# A two-helix minibinder against a helix-turn-helix domain

An exposed phenylalanine marks one end of the binding site on the target, a helix-turn-helix DNA binding domain protein from Actinomycetes. From this ring, the site runs across small and nonpolar side chains to a charged patch.

Target sequence: MSEEFTTAVVERCRWARAHNQGHPLPSWSTAEQVAVALVLRDTDHLAAMGYTVEQAADRVCAETQLSAFGLTGWLNDTRAAVRDGEPG

Starting binder, 67 residues: SRHFREDYGSAMRLLRQVLREAREALRAAESRGDREEMAAIEEQSRLTKGYLADLLSDTYRRVKARQ

Here is the predicted structure of the unmutated complex.
């Protein structure tokens, strides 16, 4: 299971929101950048990487071994975790 | 803009795939009589539509800001 991946994505989302105006860093792994961009809805970053939304979803599905429908649950849970962990 | 149309098409293809899978999951949950799972699947489908609508709205705003 990719609980470690999810934790990394949540942490990176929080960092990107706090320090990089909601944008992933290009130094992160491809899977992390794509996942963070999906969570934060940064389609400009995805386009810069050469990913469509569908290709981004496929990439994260491969990393997490989720179906497309399962991915949407993961995204909802991950977005909630990002919000719940933000300081006041 | 061409990037927004590509994003819209891509998002719609993803939505169609997600809803197809959700219908399959609903049929399976119904055959088990699992009403709680059915409700969760329907709610997740609703949230997926909202996610994609928000994603496209954010993309459109960024495209407009560049013009």
């Amino acid at each position: 299971m990719s609980e470690e991946f999810t934790t990394a994505v949540v942490e990176r989302c929080r960092w990107a929101r706090a320090h990089n105006q909601g944008h992933p860093l290009p130094s992160w792994s491809t899977a992390e950048q794509v996942a963070v961009a999906l969570v934060l809805r940064d389609t400009d970053h995805l386009a810069a990487m050469g990913y469509t939304v569908e290709q981004a979803a496929d990439r994260v599905c491969a990393e997490t071994q989720l179906s497309a429908f399962g991915l949407t649950g993961w995204l909802n849970d991950t977005r909630a975790a990002v919000r719940d962990g933000e300081p006041g | 803009s061409r990037h927004f149309r590509e994003d819209y098409g891509s998002a719609m293809r993803l939505l169609r795939q997600v809803l197809r899978e959700a219908r399959e999951a609903l049929r399976a949950a119904e055959s088990r009589g699992d009403r709680e799972e059915m409700a969760a699947i329907e709610e997740q489908s609703r949230l997926t539509k909202g996610y994609l609508a928000d994603l496209l709205s954010d993309t459109y705003r960024r495209v407009k800001a560049r013009q």

Both binder helices meet the phenylalanine, F69, and the second continues past target T72 and L75 to R41, T43 and D44. All structures and binding changes described here are computed predictions, not laboratory observations. Each round makes substitutions in the parent, the best binder up to that point.

## 1. Positions 3 and 44

The first round combines H to F at position 3 with Q to H at position 44. Binder H3 has no lasting contact, whereas Q44 lies against target F69 and G73 and hydrogen-bonds to T72 and the F69 backbone.

Predicted affinity falls sharply, and the variant has no reliable placement. Histidine may fit poorly where glutamine sat, although the two substitutions are not separated here.

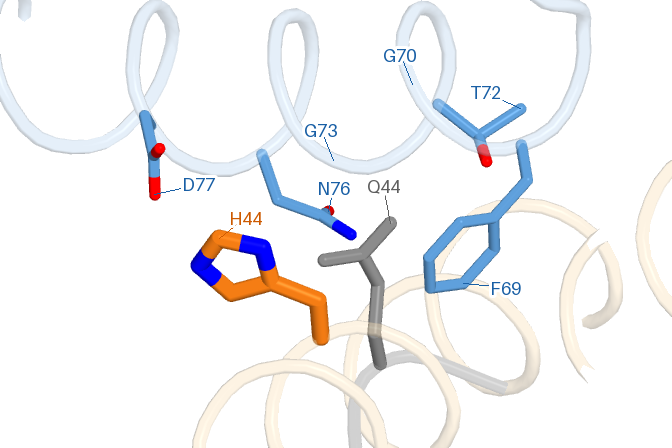
Q to H at position 44 near target F69, T72 and G73, with the old side chain gray, the new one orange and target residues blue. Each close-up shows one of several predicted models, with close polar atoms joined by dashes; some don't hold up in repeat predictions, and the text doesn't count them.

## 2. Position 21

E to D at position 21 shortens a first-helix side chain that hydrogen-bonds to target S67 and the backbone of A68 and F69.

The result is a steep fall in predicted affinity, with the binding geometry left uncertain. The charge is unchanged, so the shorter carboxylate is probably badly placed for those bonds.

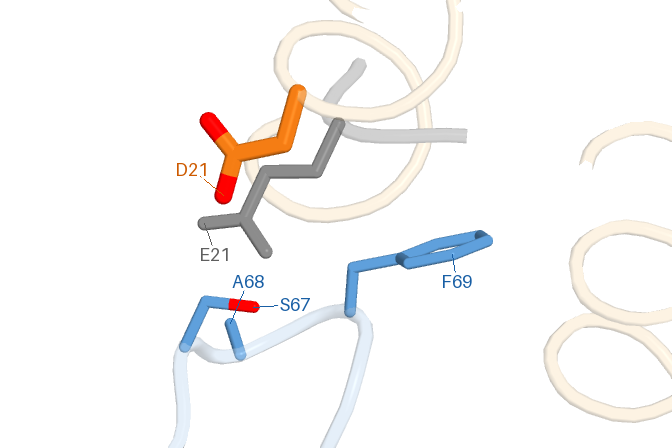
E to D at position 21, beside target S67, A68 and F69.

## 3. Positions 10 and 41

S to R at position 10 accompanies I to V at position 41. Binder S10 hydrogen-bonds to target T52 and the backbone of V53 and E54, while I41 rests on F69.

Predicted affinity falls far below the parent's, and no dependable complex emerges. Crowding by arginine, reduced packing by valine, or both could be responsible.

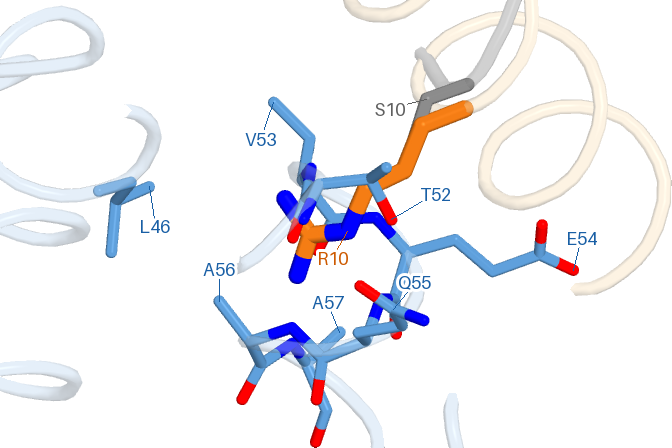
S to R at position 10, overlaid on the parent's pose near target T52, V53 and E54.

## 4. Positions 36 and 44

This round pairs E to D at position 36 with Q to E at position 44. Binder E36 has no regular partner, while Q44 bonds to target T72 and the F69 backbone.

Predicted affinity falls heavily, leaving the new contacts unresolved. Glutamate lacks the amide's hydrogen-bond donor and is costly to bury, making position 44 the likelier, though unproven, cause.

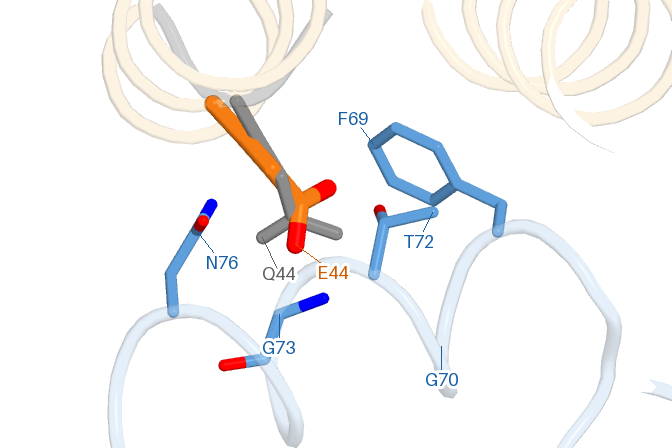
Q to E at position 44, overlaid on the parent's pose near target F69, T72 and G73.

## 5. Positions 54 and 66

D to G at position 54 comes with R to L at position 66. Binder D54 leans on target R41, and R66 forms a salt bridge with target D44.

Predicted affinity falls. G54 only grazes R41, L66 finds no stable partner, and binder L55 and T59 lose their contacts with target T43. Together, the substitutions appear to loosen the second helix from the charged patch.

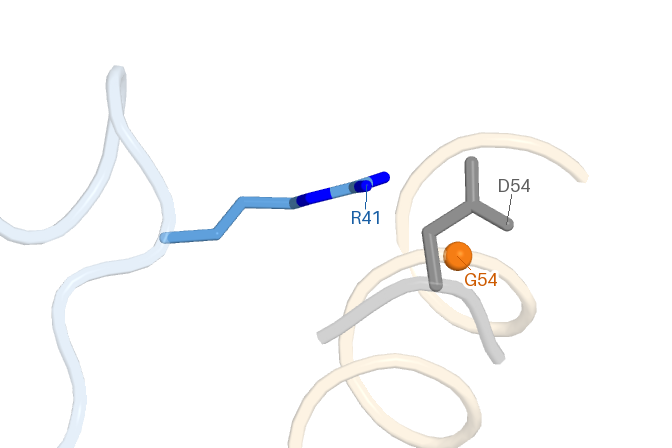
D to G at position 54, beside target R41.

## 6. Positions 18 and 44

The substitutions are V to T at position 18 and Q to I at position 44. Binder V18 sits against target A68, F69 and T72, and Q44 hydrogen-bonds to the latter two.

A large fall in predicted affinity follows, without a trustworthy pose. Threonine adds polarity to a packed contact and isoleucine removes side-chain hydrogen bonding, so either might contribute.

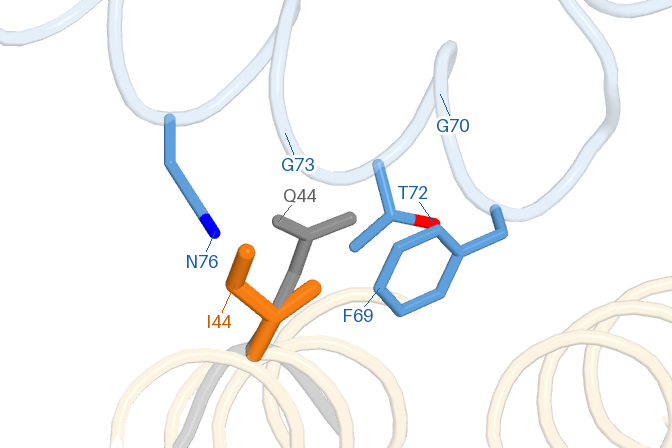
Q to I at position 44, near target F69, T72 and G73.

## 7. Positions 18 and 66

V to S at position 18 joins R to H at position 66. The valine touches target A68, F69 and T72, and the arginine pairs with D44.

Predicted affinity falls markedly, and the binder cannot be placed with confidence. Lost nonpolar packing and a lost salt bridge are both plausible reasons. The starting design remains the parent.

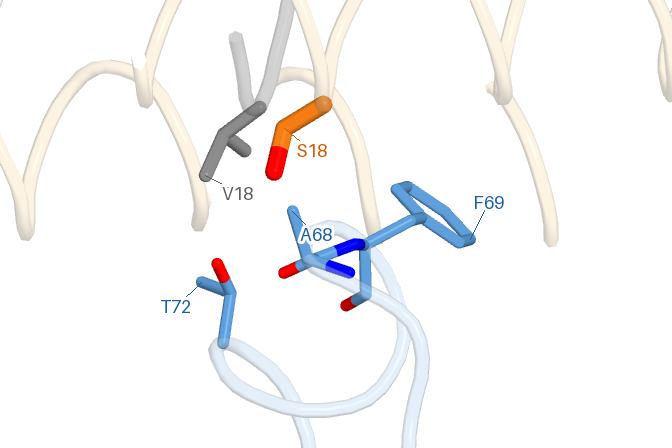
V to S at position 18, facing target A68, F69 and T72.

## 8. Positions 7 and 45

D to V at position 7 is combined with S to V at position 45. Binder D7 only brushes target T43, as S45 does F69.

Predicted affinity rises sharply, and both substitutions pass into the new parent. V7 settles against T43, and binder H3 now touches T43 and hydrogen-bonds to target D44. V45 stays marginal, while binder V18 and Q44 lose some packing. Removing a carboxylate near D44 may let the first helix approach, but a contribution from V45 cannot be excluded.

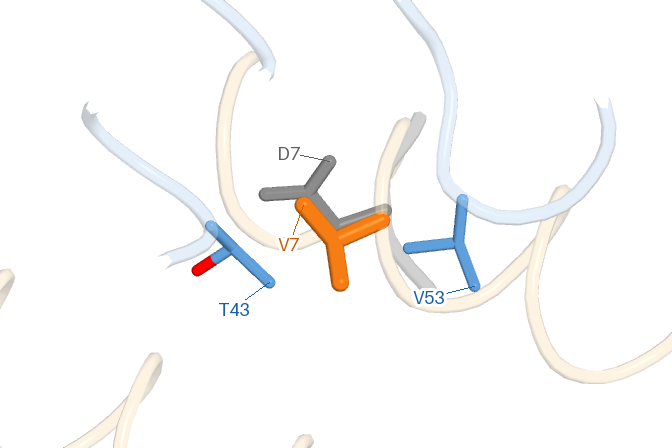
D to V at position 7, near target T43 and V53.

## 9. Position 48

T to F at position 48 replaces a second-helix residue that both touches and hydrogen-bonds to target T72.

Predicted affinity rises, and this variant becomes the parent. F48 gives up the hydrogen bond but spans target T72 and L75. Binder V18 shifts from F69 to T72, and Q44 gains packing against T72 and G73. Covering more nonpolar surface seems to outweigh the lost bond.

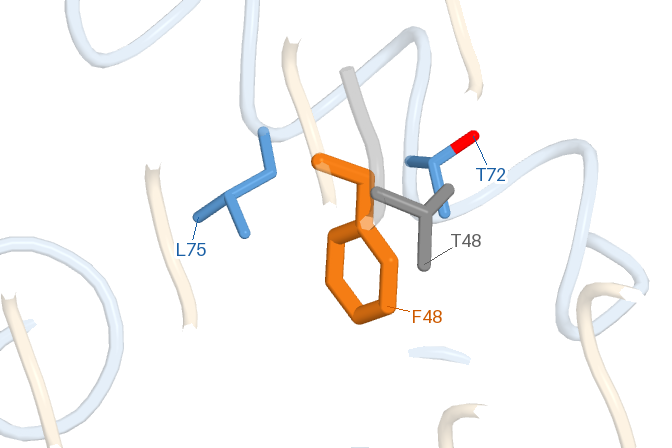
T to F at position 48, beside target T72 and L75.

## 10. Position 44

Q to R at position 44 exchanges the amide that lies over target F69, T72 and G73 and bonds to the first two.

Predicted affinity is essentially unchanged, so Q44 stays. R44 retains only the F69 packing. Its flexible stem may fit better than the earlier replacements, or this parent may simply tolerate more.

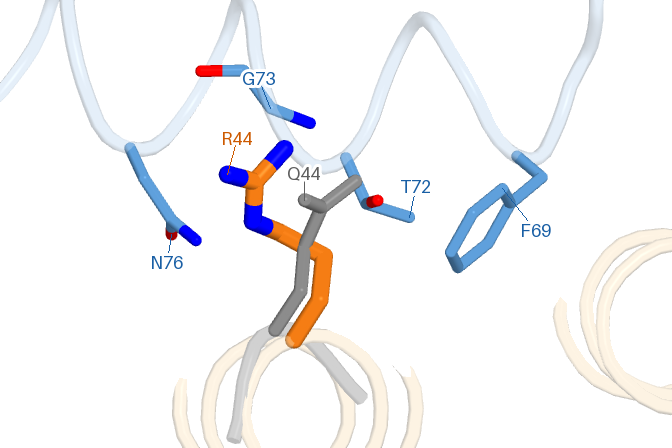
Q to R at position 44, near target F69, T72, G73 and N76.

## 11. Position 3

H to F at position 3 now appears alone. In this parent, the histidine touches target T43 and hydrogen-bonds to D44.

Predicted affinity holds level, and H3 is kept. F3 lies across target T43, D44 and A47, apparently trading a bond for comparable packing. This points toward position 44 as the cause in round 1, though the parents differ.

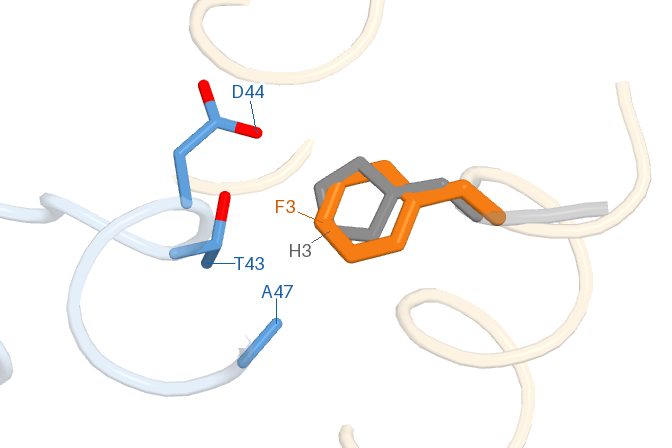
H to F at position 3, beside target T43, D44 and A47.

## 12. Position 10

S to E at position 10 alters the serine bonded to target T52 and the backbone of V53 and E54.

Little happens to predicted affinity, and the parent stands. E10 keeps the V53 backbone bond and presses against T52 and V53, but approaches the like charge of E54. These gains and costs may cancel.

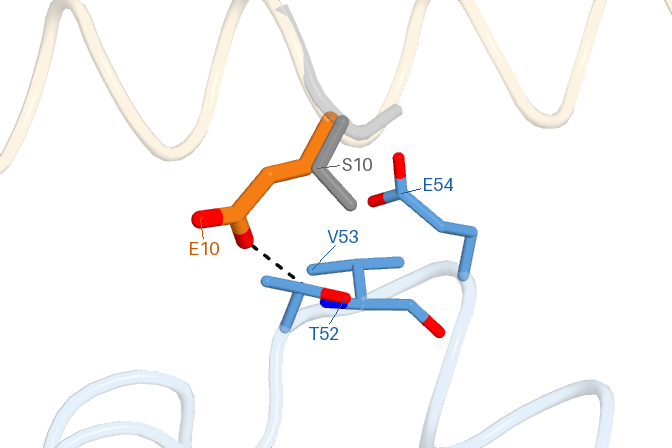
S to E at position 10, near target T52, V53 and E54.

## 13. Position 54

D to E at position 54 lengthens a residue that, in this parent, touches target R41 and forms a salt bridge with R79.

Predicted affinity stays about the same, and D54 remains. The glutamate bridges both arginines, but desolvating and ordering a longer side chain may offset the added attraction.

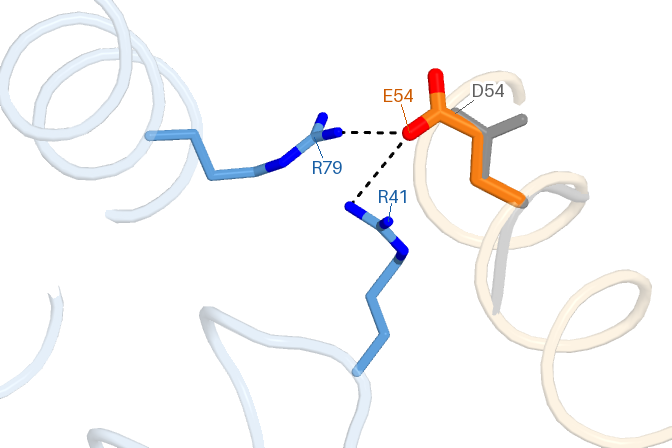
D to E at position 54, with target R41 and R79.

## 14. Positions 21 and 47

E to R at position 21 accompanies L to D at position 47. Binder E21 bonds to target S67 and the adjoining backbone, while L47 rests on N76.

There is no clear change in predicted affinity, and neither substitution is retained. R21 loses the bonds but lies against F69, and D47 scarcely reaches N76. Given round 2, length may matter more than charge at position 21, although the different parent and second substitution cloud the comparison.

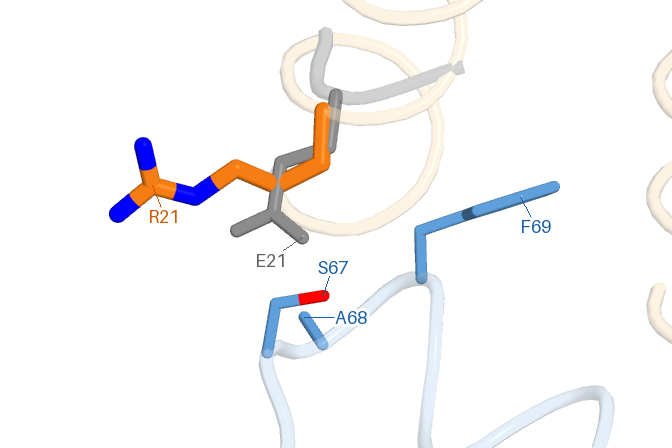
E to R at position 21, beside target S67, A68 and F69.

## 15. Position 51

Y to F at position 51 removes a hydroxyl bonded to the target's L38 backbone, from a ring set against R41, L75 and R79.

Predicted affinity hardly moves, so Y51 stays. F51 preserves the ring contacts and also touches L38, suggesting that the hydroxyl is dispensable.

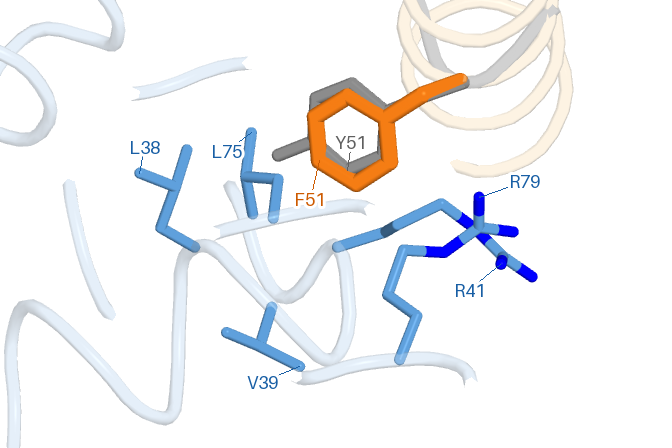
Y to F at position 51, among target L38, R41, L75 and R79.

## 16. Positions 55 and 66

L to K at position 55 is paired with R to Y at position 66. Binder L55 nestles among target R41, T43 and V53, while R66 pairs with D44.

Predicted affinity falls steeply, and the parent is kept. K55 touches V53 and hydrogen-bonds to T43, but Y66 makes no persistent contact. Binder H3 loses its bond to D44, and V7 and T59 lose their hold on T43. A positive charge near R41 and the missing salt bridge could each unsettle this patch.

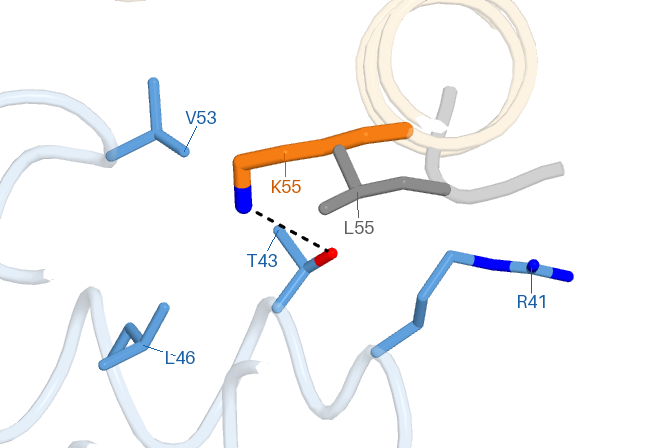
L to K at position 55, among target R41, T43, L46 and V53.

## What the target wants

The best design is that of round 9, carrying V7, V45 and F48, with predicted affinity far above the start's.

Final sequence: SRHFREVYGSAMRLLRQVLREAREALRAAESRGDREEMAAIEEQVRLFKGYLADLLSDTYRRVKARQ

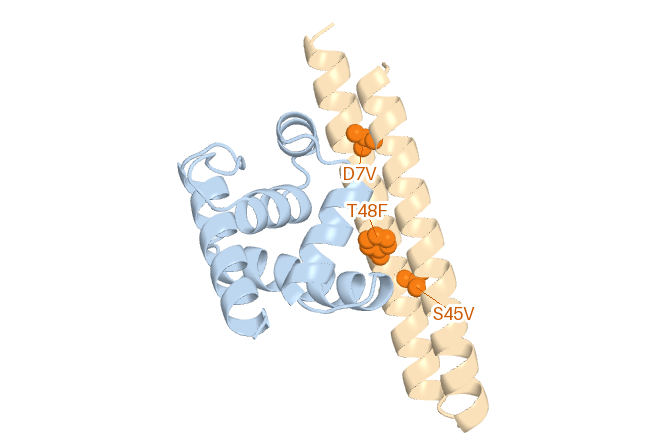
The final complex, with the target pale blue, the binder pale orange and side chains that differ from the start as orange spheres.

The predictions favor nonpolar coverage: phenylalanine at binder position 48 over target T72 and L75, and valines at 7 and 45, tested only together, with V7 against target T43. Either tyrosine or phenylalanine serves at 51. Around target F69, they favor keeping V18 and I41, with long side chains at 21 (glutamate or arginine) and 44 (glutamine or arginine).

Toward the charged patch, the favored binder keeps L55, an acidic residue at 54 for the target's arginines, and R66 opposite target D44. Position 3 accepts histidine or phenylalanine, and position 10 serine or glutamate.

The clearest substitution to avoid is aspartate at 21. Predicted affinity also falls in paired substitutions involving a polar residue at 18, arginine at 10, glycine at 54, lysine at 55, loss of R66, or histidine, glutamate or isoleucine at 44, though their individual costs remain uncertain.